User: What chemical problem does this site on a type II toxin-antitoxin system VapC family toxin, from Verrucomicrobiota, pose for a nanobody?

Target: MALPIPMNYLLDSCALLWLTDNPRRLSEPARRAVSEPAAAVHVSAVSAWELGIKVARKKLRLPRPVSEWFAEVCRRYALSELPVTGTLAAKSTELPQLHSDPFDRLLVASALEFGLTVITPDSHLSKYPNLKTLW

Starting nanobody: QVQLVESGGGLVQAGGSLRLSCTASGRTSSNHKMAWFRQAPGKEREFLATVFVGSDFTYYMDSVKGRFTISRDKGKNTVYLQMDSLKPEDTAVYYCTAGSRGGRYEAYWGQGTQVTVSS

A model of the two together, with the target as the first chain:
């Protein structure tokens, strides 16, 4: 029998990092969401960019270069990458001014565009209109 | 196409153990999820546990956590469910399934394997 319509999630950068390095820091709802067999779990190219900047600034260490690490993590955790298009980037500038961080705004725009629930420990993201979050 | 074959079911007394196997054949991806479900008569199919084949990360529903263990054979497309401390309420047909890249599950399910736990 086929499963029902898949639940569609988008990991933020923090959730992605914890899934791969320290999954005990994920909330129980987050761990369940990524593990459900019908779940379609996405990561944004924005997260590779954000984490790569932190590595370049020596604020984060990864076991391999960020481009190799990101590709490997997507394979190992069955994650689908979302690209950032020019249309999506433009839509991020049209969001309410609740955040100044362009990475967060791009992530929110991606979630809204594709109807994704954002898995994030940041409770402030739930303040965006129509954004679904999970933690 | 992926085909899944469950085996290892049987009749066991309460408190006993069984080990189920699920072998996937055909095209599989190294970055997929494999999961166990069960269905008791008159009930909806219940999700039990998942293993991520690429990372060996596992997850268990509370109903089986601590009693069931999901694992896999790295050399084969085989996933196991070790079931310990079995209870009569664990009586069901047990199914495995595999998800493809992107989390979407294939429509393929095996015939299942019956587990009957007597009191």
């Amino acid at each position: 029998m086929a499963l029902p319509i898949p639940m569609n999630y988008l990991l933020d950068s923090c959730a992605l990092l914890w899934l791969t390095d320290n999954p005990r820091r994920l909330s129980e709802p987050a761990r369940r969401a990524v593990s459900e067999p019908a779940a379609a779990v996405h990561v944004s190219a924005v997260s590779a960019w954000e984490l790569g900047i932190k590595v370049a600034r020596k604020k984060l260490r990864l076991p391999r270069p960020v481009s190799e690490w990101f590709a490997e993590v997507c394979r190992r955790y069955a994650l689908s990458e979302l690209p950032v298009t020019g249309t999506l980037a433009a839509k991020s500038t049209e969001l309410p001014q609740l955040h100044s961080d362009p990475f967060d705004r791009l992530l929110v725009a991606s979630a809204l565009e594709f109807g994704l629930t954002v898995i994030t420990p940041d409770s402030h993201l739930s303040k965006y209109p129509n954004l679904k979050t999970l933690w | 196409q992926v085909q899944l074959v469950e085996s290892g079911g049987g009749l066991v007394q309460a408190g006993g153990s069984l080990r189920l196997s699920c072998t996937a054949s055909g095209r599989t991806s190294s970055n997929h999820k494999m999961a166990w479900f069960r269905q008791a008569p008159g009930k909806e199919r219940e999700f039990l546990a998942t293993v991520f084949v690429g990372s060996d990360f596992t997850y268990y529903m509370d109903s089986v956590k601590g009693r069931f263990t999901i694992s896999r054979d790295k050399g084969k497309n085989t996933v196991y469910l070790q079931m310990d401390s079995l209870k009569p309420e664990d009586t069901a047909v047990y199914y495995c399934t595999a998800g493809s890249r992107g989390g979407r599950y294939e429509a393929y399910w095996g015939q299942g394997t019956q587990v009957t736990v007597s009191s």

Expert: The site mixes charged helices with a loop rich in proline and alanine, so a binder has to accommodate long polar side chains, small nonpolar ones and exposed backbone. All structures and binding effects here are predictions, not experimental observations. Numbering runs sequentially along each chain, without an antibody scheme.

User: The first trial makes N31L in CDR1 and S100E in CDR3. What happens?

Expert: The modelled interaction gets weaker, so the start remains the running best. Neither position touches the target steadily, before or after. The pose shifts and binder Phe47 and Tyr105 leave target Pro37, while binder Lys33 gains contact there, so any effect seems indirect.

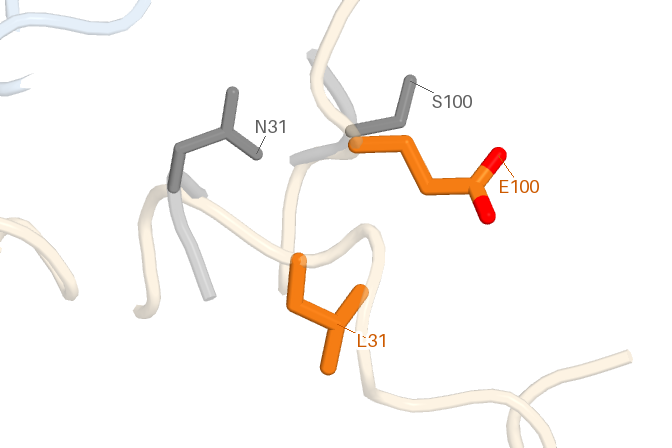
N31L and S100E, with old side chains gray, new ones orange and no target residue near enough to appear in blue. Only one of the repeated predictions is pictured each time, with dashes for its possible hydrogen bonds; the text follows the consensus of the predictions, so the two can differ.

User: What about S55Y in CDR2 with G103V in CDR3?

Expert: The modelled interaction becomes much weaker, with no reliable pose. Binder Ser55 originally rests against target Arg76 and Tyr77, and Gly103 grazes the target's Pro37 loop. Both replacements add bulk, so crowding is plausible at either.

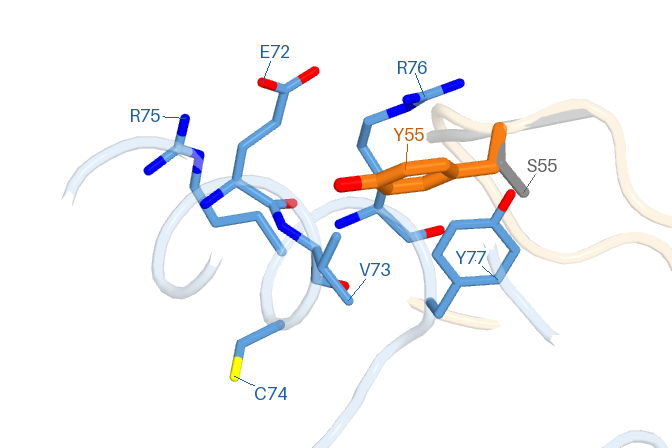
S55Y overlaid on the earlier pose, near target Arg75, Arg76 and Tyr77.

User: And K33G in CDR1 with Y59W in CDR2?

Expert: This pair makes the modelled interaction far weaker and leaves the pose uncertain. Binder Lys33 hydrogen-bonds to the backbone of target Val34, Glu36 and Ala39, which glycine has no side chain to reach. Tryptophan lacks the hydroxyl that binder Tyr59 offers target Glu28. Either loss could matter.

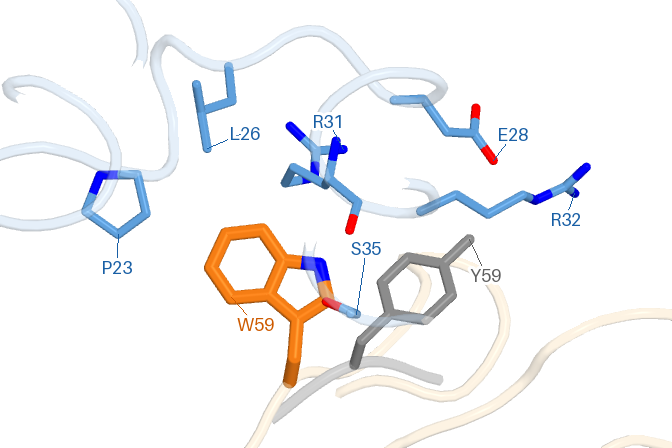
Y59W beside target Glu28, Arg31, Arg32 and Ser35.

User: How does F57I in CDR2 fare with G103Y?

Expert: The modelled interaction is much weaker. Binder position 57 trades target Leu19 and Pro23 for Arg76, keeping Tyr77, while Tyr103 finds no steady partner. The pose shifts, and framework Phe37 and Phe47 lose target Pro37. Neither replacement can be singled out.

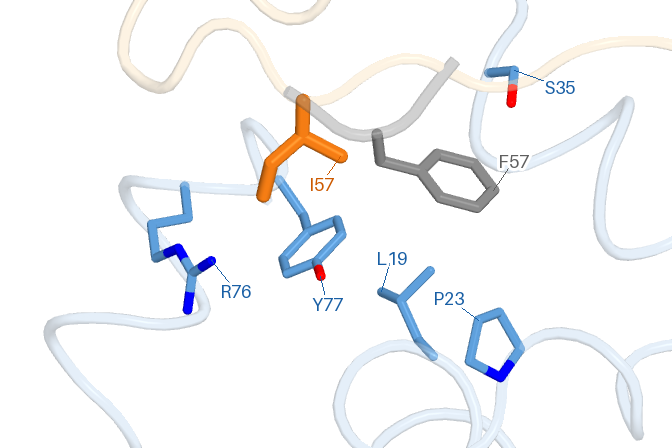
F57I among target Leu19, Pro23, Arg76 and Tyr77.

User: What follows from N31I, V53W and Y105W, one in each CDR?

Expert: The modelled interaction gets stronger, and all three enter the running best. In a shifted pose, binder position 105 moves from target Leu3, Pro37 and Ala38 onto Ala39 and Ala40, and binder Arg101 gains a hydrogen bond to the target's Leu79 backbone. A broad indole may cover alanines well, but Ile31 and Trp53 could also contribute despite making no steady contact.

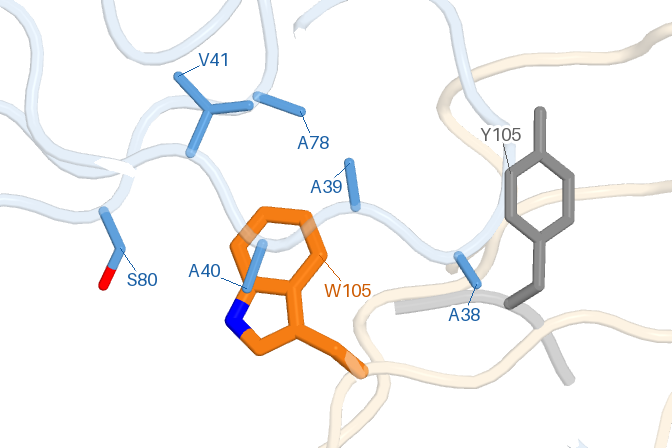
Y105W near target Ala38, Ala39 and Ala40, with the old binder overlaid on the new pose.

User: Next come Y59R and, in CDR3, G99F.

Expert: Together they leave the modelled interaction far weaker, without a dependable pose. Binder Tyr59 lies against target Arg31 and Arg32, where another arginine might be repelled. Binder Gly99 only brushes target Pro37 and may have no room for a ring.

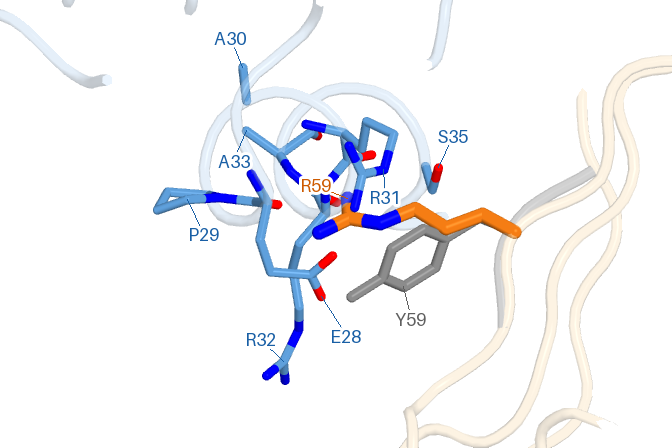
Y59R overlaid on the earlier pose, near target Glu28, Arg31 and Arg32.

User: What do K33M, F52V in CDR2 and A107M in CDR3 do?

Expert: They make the modelled interaction much weaker. Binder Met33 touches target Ser35 and Pro37 but cannot supply lysine's backbone hydrogen bonds. Val52 keeps target Tyr77 and loses Val34. Met107 adds target Pro37 to its Ala38 contact, apparently too little to compensate.

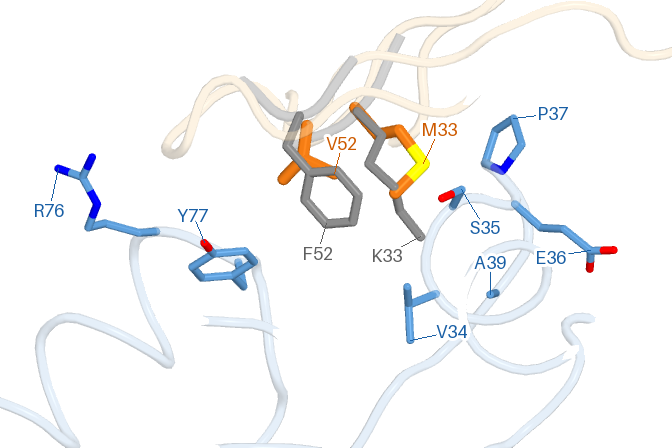
K33M and F52V around target Val34, Ser35, Pro37 and Tyr77.

User: Suppose CDR2 takes both T50K and S55Y.

Expert: The modelled interaction gets far weaker, and no pose is trustworthy. Binder Thr50 sits against target Ser35 and hydrogen-bonds to its backbone, a short reach that probably suits lysine poorly. Tyrosine may again crowd position 55, beside target Tyr77.

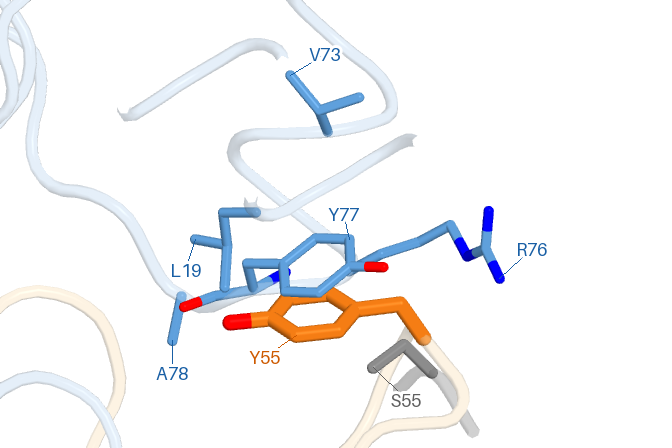
S55Y overlaid on the earlier pose, near target Arg76, Tyr77 and Ala78.

User: And T50I with F57L?

Expert: The result is a much weaker modelled interaction with an unresolved pose. Isoleucine is branched like threonine but has no hydroxyl for the target's Ser35 backbone. Leucine also removes the binder ring touching target Leu19, Pro23 and Val34, so the cause is ambiguous.

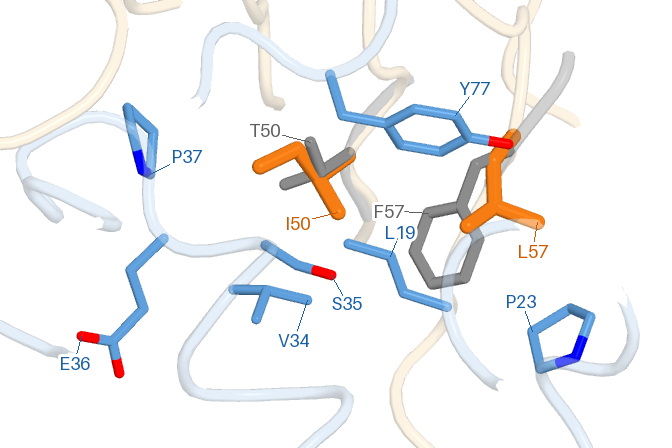
F57L and T50I overlaid on the earlier pose, near target Leu19, Pro23, Val34 and Ser35.

User: How about H32R in CDR1 and G54A in CDR2?

Expert: The modelled interaction grows stronger, and both join the running best. Binder Arg32 touches target Ala78, as histidine does. Ala54 rests on target Arg76 in place of glycine's backbone hydrogen bond. Binder Lys33 regains the target's Ala39 backbone and Phe52 adds target Ser35 and Ala78, although Arg101 loses its hydrogen bond. The benefit may come from better seating of these neighbours.

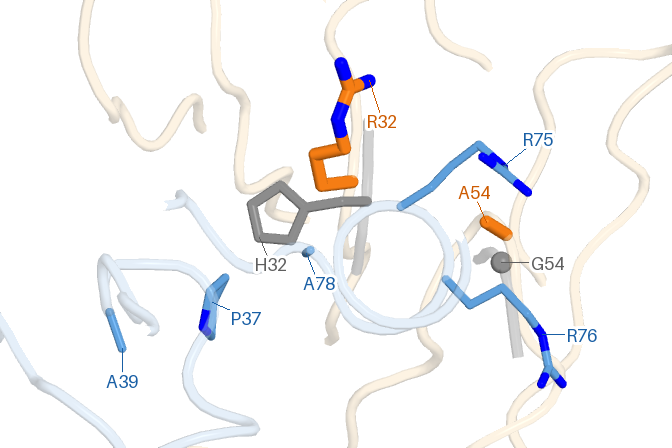
H32R and G54A near target Arg75, Arg76 and Ala78.

User: What is the effect of Y59T with W105F?

Expert: The modelled interaction turns far weaker. Binder Thr59 hydrogen-bonds to target Ser35 but gives up Glu28, Arg31 and Arg32. Phe105 still covers target Ala38 to Ala40, yet lacks the indole NH for bonding to the backbone of Pro37 and Ala39. A new salt bridge from binder Asp62 to target Arg31 does not rescue the design.

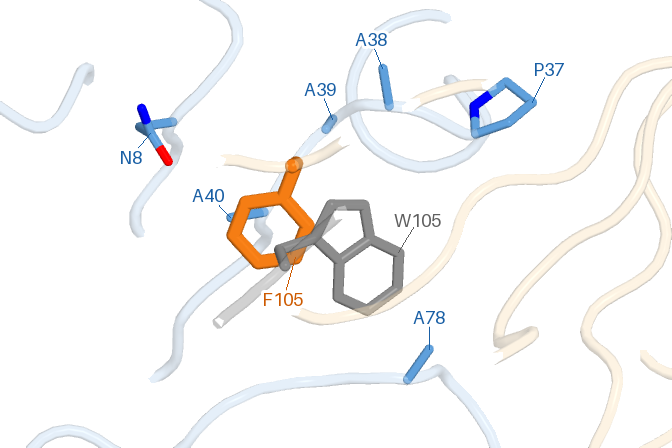
W105F beside target Pro37, Ala38, Ala39 and Ala40.

User: And S55H with R101L in CDR3?

Expert: The modelled interaction is far weaker, and the pose cannot be placed reliably. Binder Ser55 now hydrogen-bonds to the target's Arg76 backbone, a fit that a ring could disrupt. Arg101 only skims target Leu79 and Ser80, though leucine would rule out side-chain hydrogen bonds there.

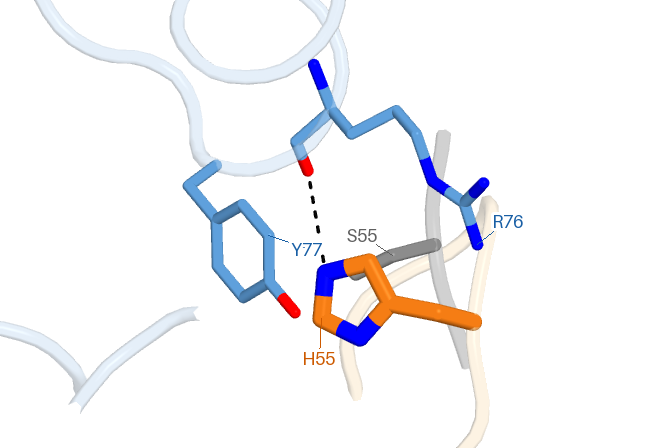
S55H next to target Arg76 and Tyr77.

User: What if F52V accompanies S55R?

Expert: A much weaker modelled interaction follows, with no clear pose. Valine removes the binder ring spanning target Ser35, Tyr77 and Ala78, while Arg55 would put bulk and positive charge beside target Arg76. Both are plausible costs.

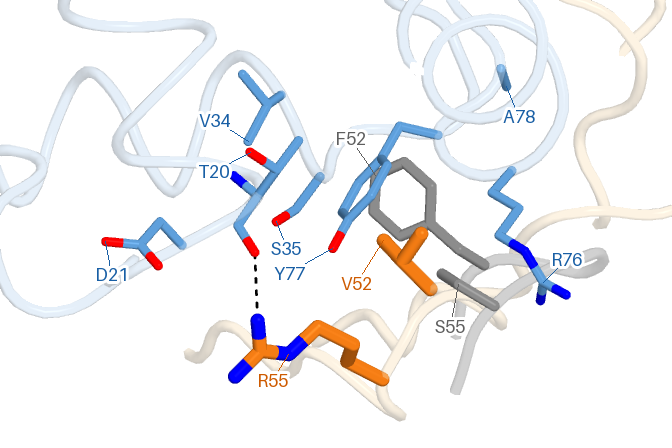
F52V and S55R near target Ser35, Arg76, Tyr77 and Ala78.

User: How does F57I do with G103P?

Expert: The modelled interaction gets stronger, and the running best takes both. Binder Ile57 again exchanges target Leu19 and Pro23 for Arg76, keeping Tyr77, and Arg101 recovers the target's Leu79 backbone. Pro103 has no steady contact but might stiffen CDR3. Since F57I also appears in a much weaker design, its effect seems to depend on position 103 or the intervening replacements.

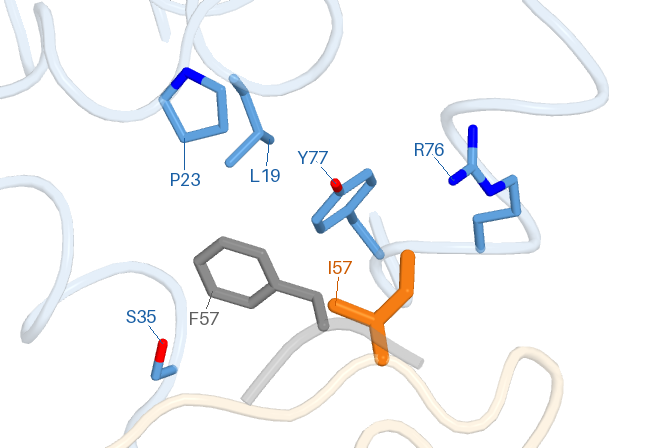
F57I among target Leu19, Pro23, Arg76 and Tyr77.

User: What about F52Y and G99K?

Expert: They leave the modelled interaction much weaker and the pose undetermined. Binder Phe52 fits against target Val34, Ser35 and Tyr77, where an added hydroxyl may lack space. Lysine, like phenylalanine earlier, could also crowd binder position 99 near target Pro37.

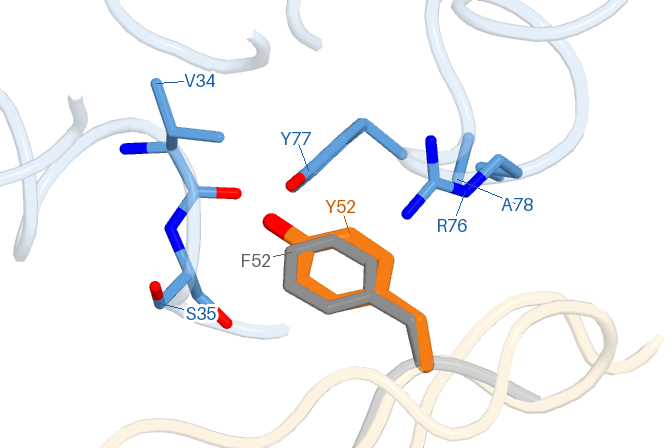
F52Y overlaid on the earlier pose, near target Val34, Ser35 and Tyr77.

User: And F52A with I57V?

Expert: Here the modelled interaction becomes far weaker. Binder Ala52 loses all the ring's contacts and merely grazes target Arg76, whereas Val57 retains target Arg76 and Tyr77. That suggests the missing ring is the larger cost.

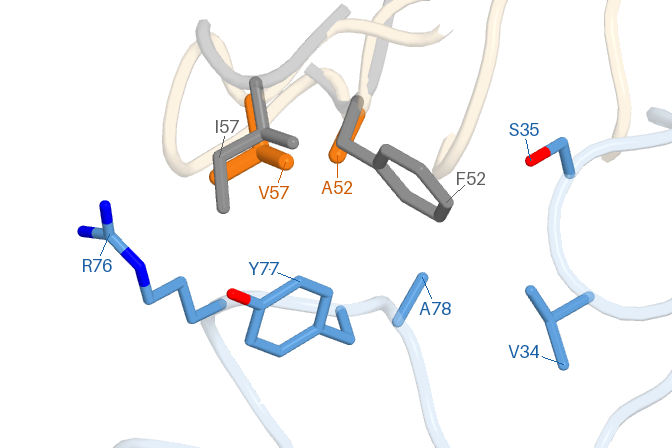
F52A and I57V near target Val34, Ser35, Arg76 and Tyr77.

User: What comes of R32Y, P103E and W105Y?

Expert: The modelled interaction gets much weaker, with no convincing pose. Binder Arg32, which touches target Ala78, is lost, along with any stiffening from Pro103. Tyrosine may not reproduce binder Trp105's hydrogen bond to the target's Pro37 backbone. These effects cannot be separated.

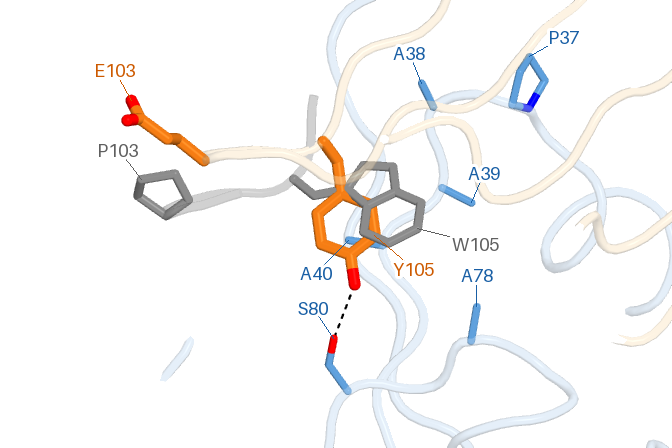
W105Y and P103E near target Pro37, Ala39, Ala40 and Ala78.

User: And F52V, I57V and Y59H together?

Expert: They give a far weaker modelled interaction. Binder Val52 keeps only target Tyr77, and His59 only target Ser35, losing the Glu28 hydrogen bond and both arginine contacts. Val57 keeps its partners, so the smaller side chains at 52 and 59 are the likelier causes.

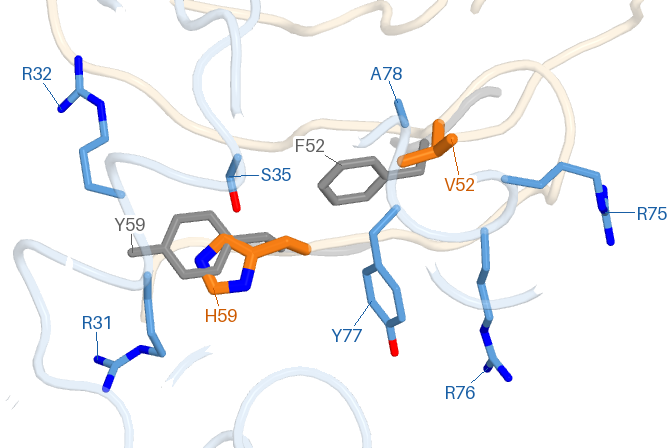
Y59H and F52V near target Arg31, Arg32, Ser35 and Tyr77.

User: Which design is best overall, and what does this target want?

Expert: The best carries N31I, H32R, V53W, G54A, F57I, G103P and Y105W. Its modelled interaction is far stronger than the start's, and its interface is predicted with confidence.

Final nanobody: QVQLVESGGGLVQAGGSLRLSCTASGRTSSIRKMAWFRQAPGKEREFLATVFWASDITYYMDSVKGRFTISRDKGKNTVYLQMDSLKPEDTAVYYCTAGSRGPRWEAYWGQGTQVTVSS

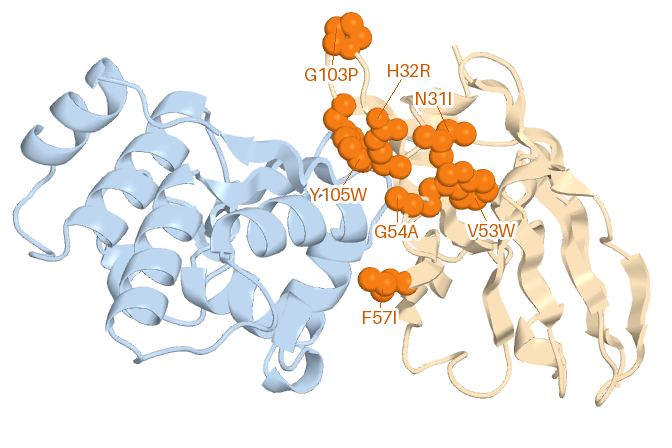
The final complex, with the target pale blue, the binder pale orange and side chains that differ from the start as orange spheres.

Every trial combines replacements, so individual preferences remain inferences. The predictions favor hydrogen-bond donors that reach the target's backbone: binder Lys33 for Val34, Glu36 and Ala39, Thr50 for Ser35, Ser55 for Arg76, Arg101 for Ala78 and Leu79, and Trp105 for Pro37.

They also favor particular rings: binder Phe52 against target Val34, Ser35 and Tyr77, Tyr59 along target Arg31 and Arg32 with its hydroxyl toward Glu28, and Trp105 over target Ala39 and Ala40. Binder position 57 accepts isoleucine beside target Arg76 and Tyr77, at least alongside Pro103.

The predictions argue against removing the donors at binder positions 33 and 50, shrinking or altering the rings at 52 and 59, and adding bulk at 55 or 99.